# Mutations in a minibinder against a HIT domain-containing protein

The binder covers a largely helical surface of a HIT domain-containing protein from Pseudomonadota. Leucine, methionine and phenylalanine side chains give this surface a nonpolar middle, bordered by charged residues and loops. The 74-residue binder lays two helices across it. All structures and binding effects here come from computation, and none has been measured.

Target sequence: MTEYHLDERLARDSDLVTKIGLCELRLMKDGRWPWLVLIPQRGGISEVFELTPLDQTMLTFETALVGEALKRATGATKINVAAIGNIVRQLHVHVIARNEGDPNWPGPVWGFGSAEIRDDEERASLAAKLVEALKS

Starting binder sequence: GDEEEKEILKYIKDELKELKSRMGKIYDVLSDGNDERVERRIKRAERAIKKYLVEYYIEYYGLDPDYYDYFMNL

Here is the predicted structure of the unmutated complex.
């Protein structure tokens, strides 16, 4: 685990928000939901149990920090947290703000419709808001 | 052996140093500097994670339970 490389599909489909401790935090370009992903900065990892005990605790802790910040920043009804990875095998954890009446509510975001790209300025503004919410 | 145990103890110490380093980075993300509320939150989280890791490693490597106090006081 000496070389970390972000999967090109994750890089293409999201913007960097910040780096935390273990994880890189990114905002998905799909604007249908405020949708974050956390990627442990460890090379060759596809599963949570491949991480060391330290990294497993850090992933969980950072997921909780980010989820709390996202809920504050968006006023979400609920935060959804999931690791899927059937296509992009690199371990990444989704943290998604959900509100009643949002697209596909109360169903999950996966498999529903097509991405609706949030414009560049709106993505940058949301990313900045998230950085500030982490501080709160 | 004795040498194997020394290597295990060093590994655990290095993991605890890494925990401290990462918690420091998280402090910087959560604060604009000298923030006592954030510092207290980070210290509580660090101690909880440290306790878990020390207990895990003692059991996993079959170390003497007395090592718990040694590691927790580093």
């Amino acid at each position: 685990m000496t070389e970390y490389h972000l999967d090109e599909r994750l890089a293409r489909d999201s913007d960097l928000v910040t780096k935390i401790g273990l994880c890189e935090l990114r905002l998905m370009k799909d604007g249908r939901w405020p949708w974050l992903v956390l990627i442990p900065q460890r090379g060759g990892i596809s599963e949570v149990f491949e991480l060391t005990p330290l990294d497993q605790t850090m992933l969980t802790f950072e997921t909780a920090l980010v989820g709390e910040a996202l809920k504050r920043a968006t006023g979400a009804t609920k935060i959804n947290v999931a690791a899927i990875g059937n296509i992009v095998r690199q371990l990444h954890v989704h943290v998604i703000a959900r509100n009643e009446g949002d697209p596909n509510w109360p169903g999950p975001v996966w498999g529903f419709g097509s991405a609706e790209i949030r414009d560049d300025e709106e993505r940058a503004s949301l990313a900045a808001k998230l950085v500030e919410a982490l501080k709160s | 052996g004795d040498e194997e145990e020394k290597e295990i103890l060093k590994y655990i110490k290095d993991e605890l140093k890494e925990l401290k380093s990462r918690m420091g980075k998280i402090y910087d993300v959560l604060s604009d500097g000298n923030d006592e509320r954030v510092e207290r939150r980070i210290k509580r989280a660090e101690r909880a994670i440290k306790k878990y890791l020390v207990e895990y490693y003692i059991e996993y490597y079959g170390l003497d339970p007395d090592y718990y106090d040694y590691f927790m006081n580093l």

Each candidate is made from the best design so far and compared with it. All mutations are in the binder.

## Lys25→Asp

Lys25, in the first helix, grazes target Ile20. Relative to the starting design, Asp25 is predicted to bind better, and it is carried forward. It only brushes target Ile20 and Gly21, but binder Glu18 gains a salt bridge to target Arg42. Removing a positive charge may suit the surroundings of that arginine.

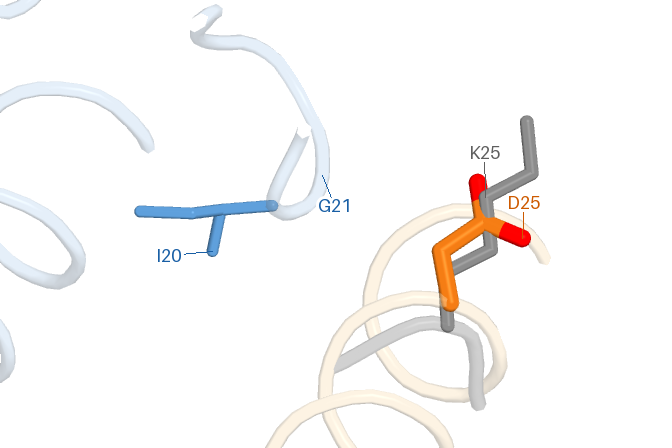
Lys25→Asp beside target Ile20 and Gly21, with the old side chain gray, the new one orange and target residues blue. Each close-up shows one of several predicted models, with close polar atoms joined by dashes; a bond that most other predictions lack is treated as absent in the text.

## Glu15→Gln and Arg22→Tyr

Both lie in the first helix. Glu15 skims target Thr52 and Leu54. Arg22 rests against target Gly21, Leu22 and Met58 and hydrogen-bonds to the Gly21 backbone, but sits near the like-charged target Arg42. According to the structural model, the pair greatly increases binding, and both mutations are kept.

Gln15 remains peripheral. Tyr22 lies against Gly21, Leu22, Leu54 and Met58 and hydrogen-bonds to Arg42 and Asp55. Replacing a repelled charge with a ring and a hydroxyl plausibly suits this mixed pocket, although this candidate does not separate the two mutations.

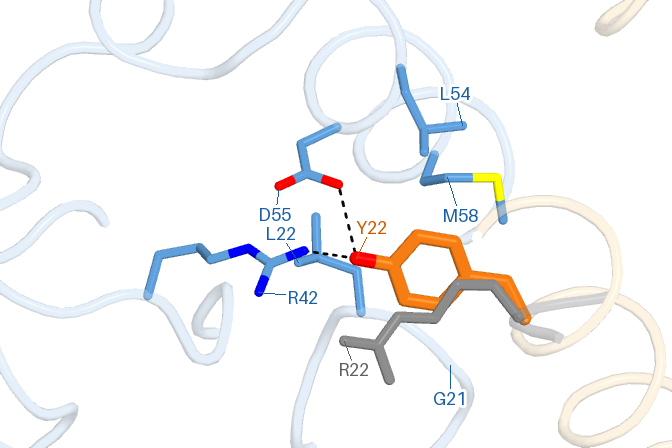
Arg22→Tyr with target Gly21, Leu22, Arg42, Leu54, Asp55 and Met58.

## Ile26→Val

Ile26, in the first helix, contacts target Ile20, Phe61 and Glu62. The valine variant roughly ties on predicted affinity and is not adopted. Val26 retains only Phe61, suggesting that a smaller nonpolar group suffices.

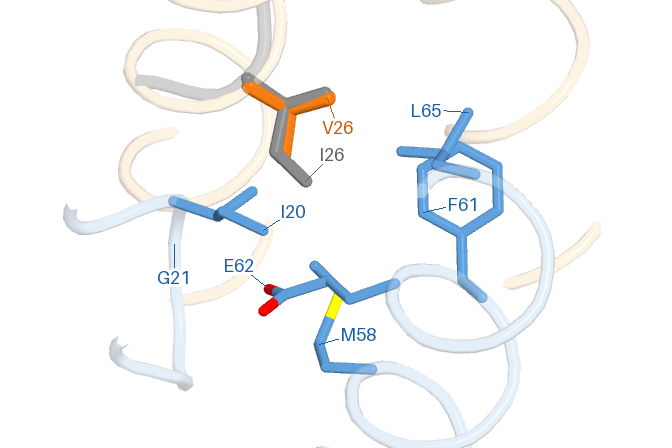
Ile26→Val near target Ile20, Phe61 and Glu62.

## Leu19→Phe

Leu19, in the first helix, sits against target Leu54. The model indicates that phenylalanine likely diminishes binding sharply, so leucine stays. Phe19 reaches target Met58 as well, but binder Met23 loses Met58 and binder Leu53 loses target Pro53. The ring may crowd its neighbors out of position.

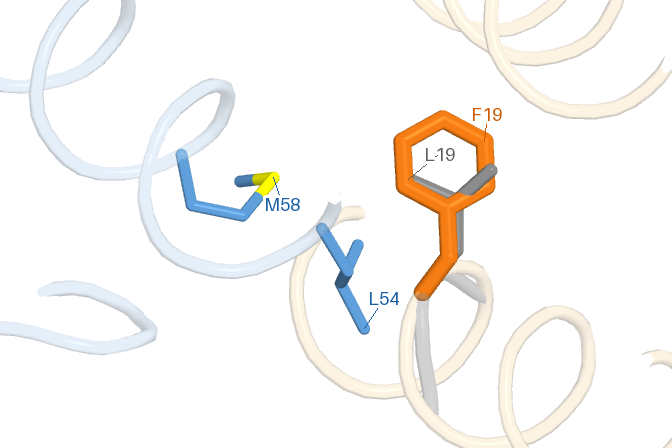
Leu19→Phe with target Leu54 and Met58.

## Glu36→Pro and Arg37→Lys

In the second helix, Glu36 has no stable target contact and Arg37 grazes target Ser136. The pair seems to leave predicted affinity intact and is not retained. Neither new residue holds a contact, consistent with a marginal role.

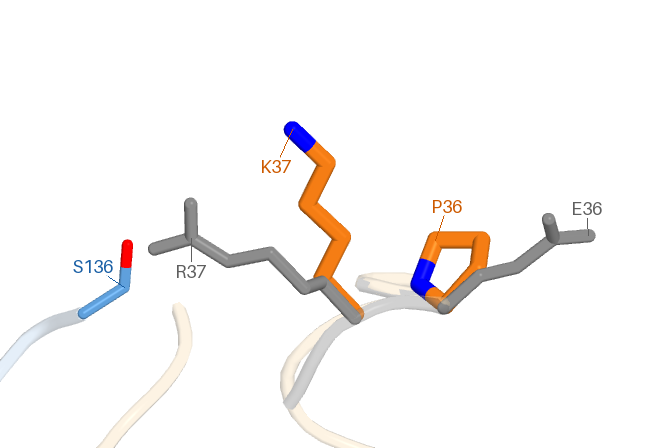
Glu36→Pro and Arg37→Lys, with target Ser136.

## Tyr22→Asn

Tyr22 fills the pocket between target Gly21, Leu22, Leu54 and Met58 and bonds to Arg42 and Asp55. The computed outcome of asparagine is a loss, and tyrosine stays. Asn22 only brushes the pocket and makes neither hydrogen bond, probably because it is too short.

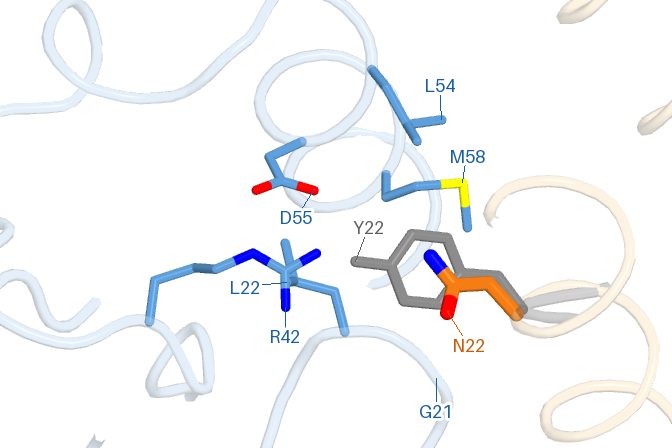
Tyr22→Asn with target Gly21, Leu22, Arg42, Leu54, Asp55 and Met58.

## Tyr22→Asn and Asp32→Ser

This candidate changes the pocket tyrosine and Asp32, a loop residue that forms a salt bridge with target Lys135. It is predicted to bind far worse than the best design so far and is discarded. Asn22 again leaves the pocket mostly empty, and Ser32 loses the bridge, which may matter more once the pocket is weakened.

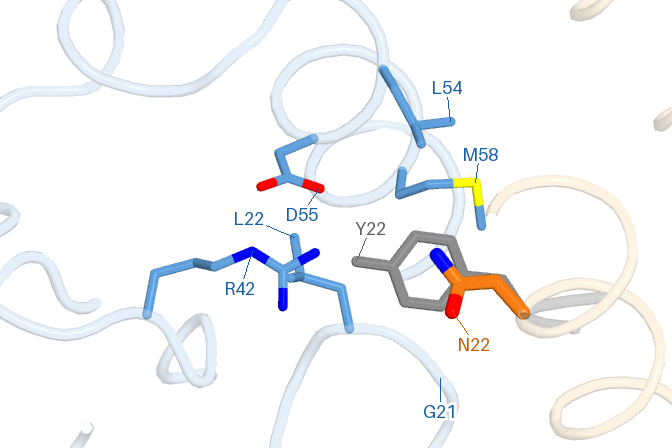
Tyr22→Asn near target Gly21, Leu22 and Met58.

## Met23→Gln and Leu30→Phe

In the first helix, Met23 rests on target Met58 and Phe61, while Leu30 skims target Leu65, Leu134 and Lys135. In the model, the pair greatly decreases binding and is dropped. Gln23 has no stable contact. Phe30 presses against Leu65 and Leu134, while binder Asp32 loses its salt bridge. Either a polar group beside the nonpolar patch or the added bulk could be responsible.

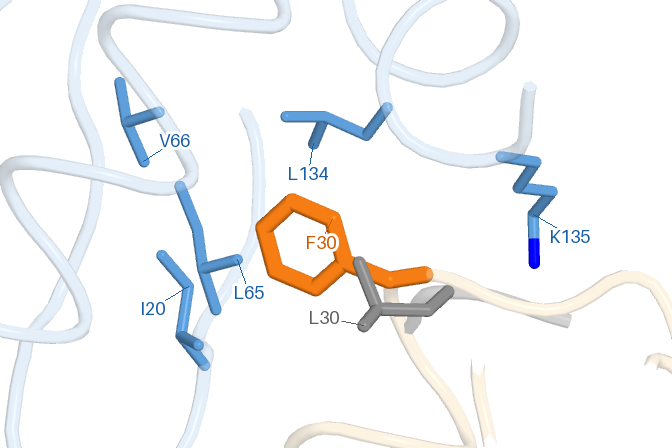
Leu30→Phe near target Leu65, Leu134 and Lys135.

## Met23→Gly

Here the methionine side chain that contacts target Met58 and Phe61 is removed. The variant about ties on predicted affinity and is not adopted. Gly23 makes no stable contact, so the methionine's packing appears dispensable, and its absence alone probably does not explain the previous result.

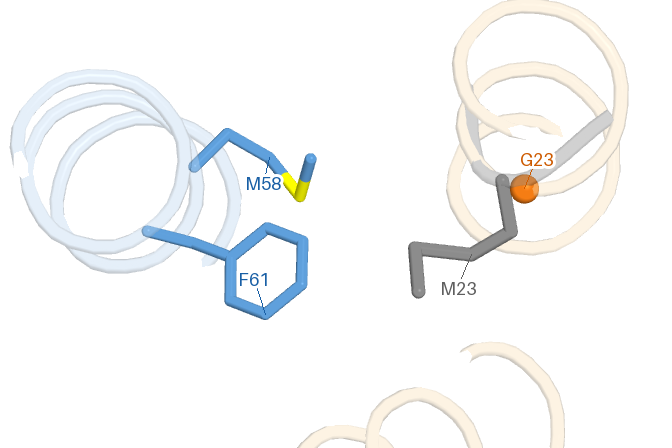
Met23→Gly with target Met58 and Phe61.

## Asp28→Asn and Tyr60→Lys

Neither Asp28, in the first helix, nor Tyr60, in the second, has a stable target contact. From what the model says, the pair likely enhances binding, and both are carried forward. The new residues also stay clear of the target, so contacts do not explain the gain.

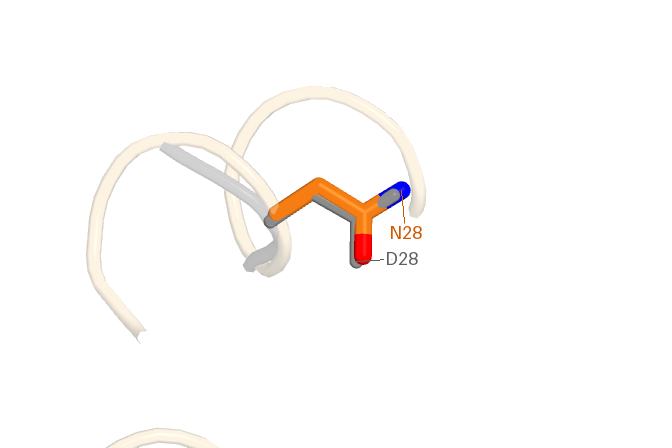
Asp28→Asn, with no target residue close enough to draw.

## Met23→Arg and Ala45→Leu

Met23 contacts target Met58 and Phe61, and Ala45 meets Phe61 from the second helix. The pair seems to diminish predicted affinity and is set aside. Arg23 finds no stable partner, Leu45 still contacts Phe61, and binder Arg41 loses its salt bridge to target Glu68. Either charge or crowding near Phe61 may be unfavorable.

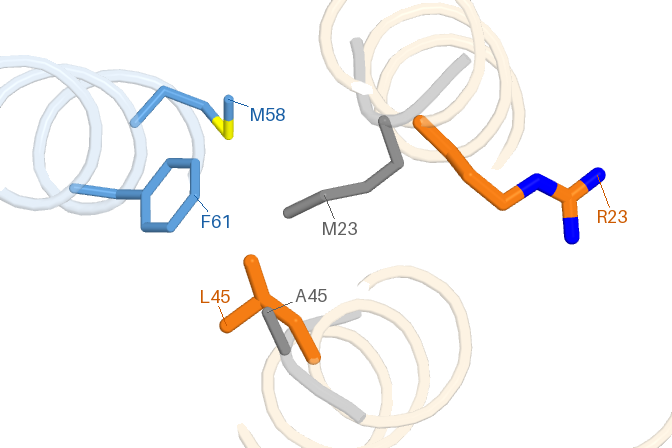
Met23→Arg and Ala45→Leu with target Met58 and Phe61.

## Tyr22→Asn and Asp25→Asn

Tyr22 occupies its pocket, and nearby Asp25 brushes target Ile20 and Gly21. The modelled outcome is a large loss, and neither mutation is kept. Asn22 forfeits the tyrosine's packing and hydrogen bonds, while Asn25 touches the same residues as before. The drop exceeds that of Asn22 alone, hinting that the negative charge at 25 helps.

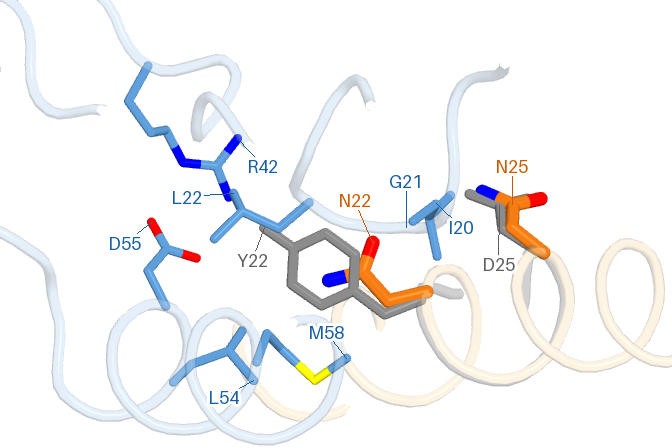
Tyr22→Asn and Asp25→Asn near target Ile20, Gly21, Leu22 and Met58.

## Tyr22→Phe and Tyr57→Ile

Tyr22 hydrogen-bonds to target Arg42 and Asp55, and Tyr57, in the second helix, rests on target Pro53. This candidate is predicted to bind worse than the best design so far, so both tyrosines stay. Phe22 preserves the packing but lacks the hydroxyl for those bonds, and Ile57 loses Pro53. Either change could account for the decline.

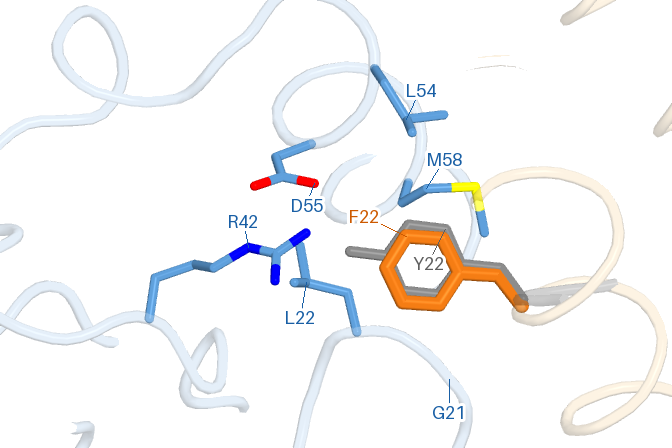
Tyr22→Phe with target Gly21, Leu22, Arg42, Leu54, Asp55 and Met58.

## Gly1→Pro and Tyr56→Leu

Gly1, at the N-terminus, has no stable target contact, and Tyr56, in the second helix, lies against target Pro53. According to the model, binding is essentially unaffected, and the pair is not adopted. Pro1 stays clear of the target and Leu56 maintains the Pro53 contact, which apparently needs no aromatic ring.

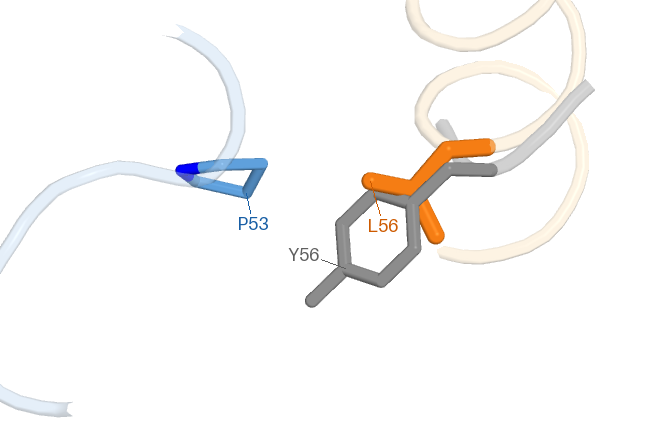
Tyr56→Leu beside target Pro53.

## Glu18→Asp and Tyr56→Ile

Glu18, in the first helix, bridges to target Arg42 and contacts Leu54, while Tyr56 contacts target Pro53. The variant loses on predicted affinity and is discarded. Asp18 lacks the salt bridge, and Ile56 only grazes Pro53. Both replacements may lack the necessary reach, though their effects are not separated.

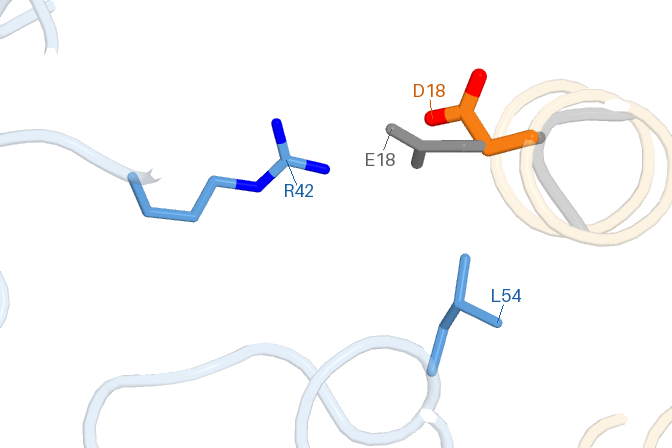
Glu18→Asp with target Arg42 and Leu54.

## Ile26→His

Ile26 nestles among target Ile20, Phe61 and Glu62. The model suggests that histidine likely diminishes binding severely, and isoleucine stays. His26 keeps all three contacts and adds a hydrogen bond to Glu62. Burying a polar ring where isoleucine and valine both fit may cost more than that bond repays.

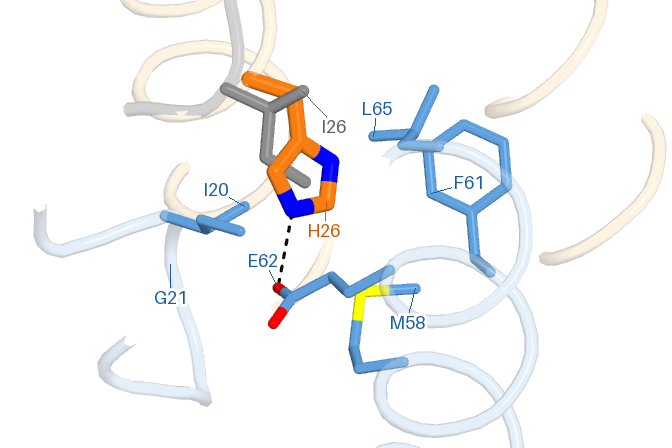
Ile26→His near target Ile20, Phe61 and Glu62.

## Asp32→Ser

Asp32 lies against target Lys135 and forms a salt bridge with it. Serine seems to leave predicted affinity intact and is not retained. Ser32 only brushes the lysine, so this edge bridge appears expendable while Tyr22 is present.

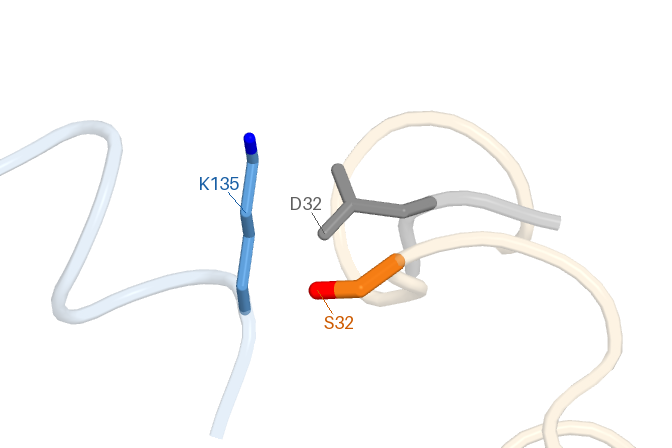
Asp32→Ser beside target Lys135.

## Tyr22→Asn and Tyr52→Phe

Tyr22 fills its pocket, while Tyr52, in the second helix, skims target Pro53 and Thr57. The computed outcome is a large loss, and the candidate is dropped. Asn22 again gives up packing and hydrogen bonds, and Phe52 grazes only Thr57. Contacts do not clearly explain why the loss exceeds that of Asn22 alone.

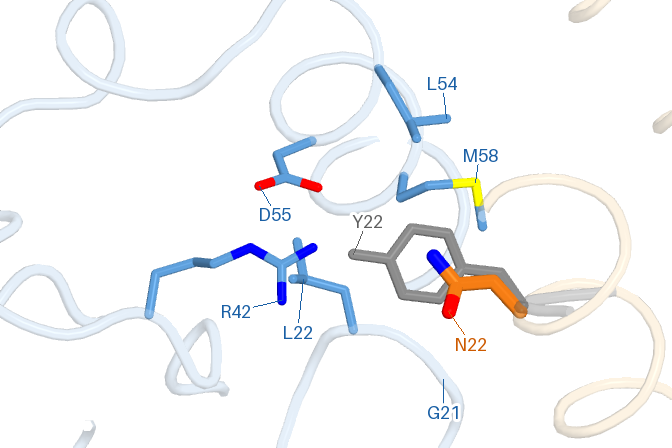
Tyr22→Asn near target Gly21, Leu22 and Met58.

## The best design and what the target favors

The best design carries Glu15→Gln, Arg22→Tyr, Lys25→Asp, Asp28→Asn and Tyr60→Lys. It is predicted to bind far better than the start, with a confidently modelled interface.

Final binder sequence: GDEEEKEILKYIKDQLKELKSYMGDIYNVLSDGNDERVERRIKRAERAIKKYLVEYYIEKYGLDPDYYDYFMNL

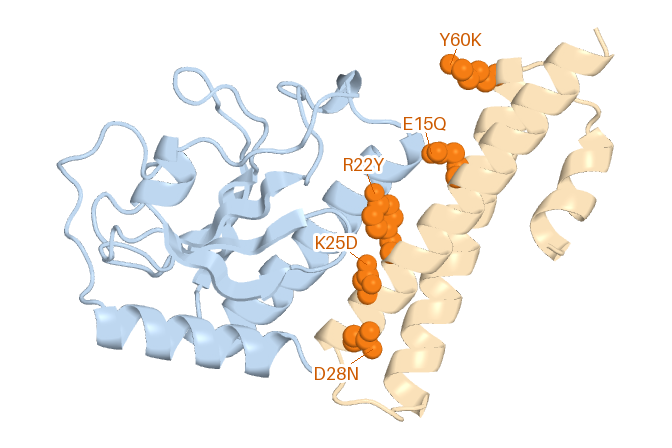
The final complex, with the target pale blue, the binder pale orange and side chains that differ from the start as orange spheres.

The predictions favor tyrosine at binder position 22, with its ring against target Leu22, Leu54 and Met58 and its hydroxyl reaching Arg42 and Asp55. Nearby, they favor aspartate over lysine at 25 and, less certainly, glutamate at 18 to reach Arg42. Leucine suits position 19 against target Leu54, and isoleucine or valine suits 26 against target Phe61.

On the second helix, binder Ala45, Ile49, Leu53, Tyr56 and Tyr57 cover target Phe61, Thr57, Leu54 and Pro53, and leucine is tolerated at 56. The Met23 side chain and the Asp32 salt bridge each appear dispensable on their own.

The predictions disfavor asparagine at 22, phenylalanine at 19 and histidine at 26. Glutamine or arginine at 23 is also suspect, though each is tested only alongside a bulkier residue elsewhere. Overall, the model favors side chains that fit this surface in size and polarity, and added contacts alone do not ensure a gain.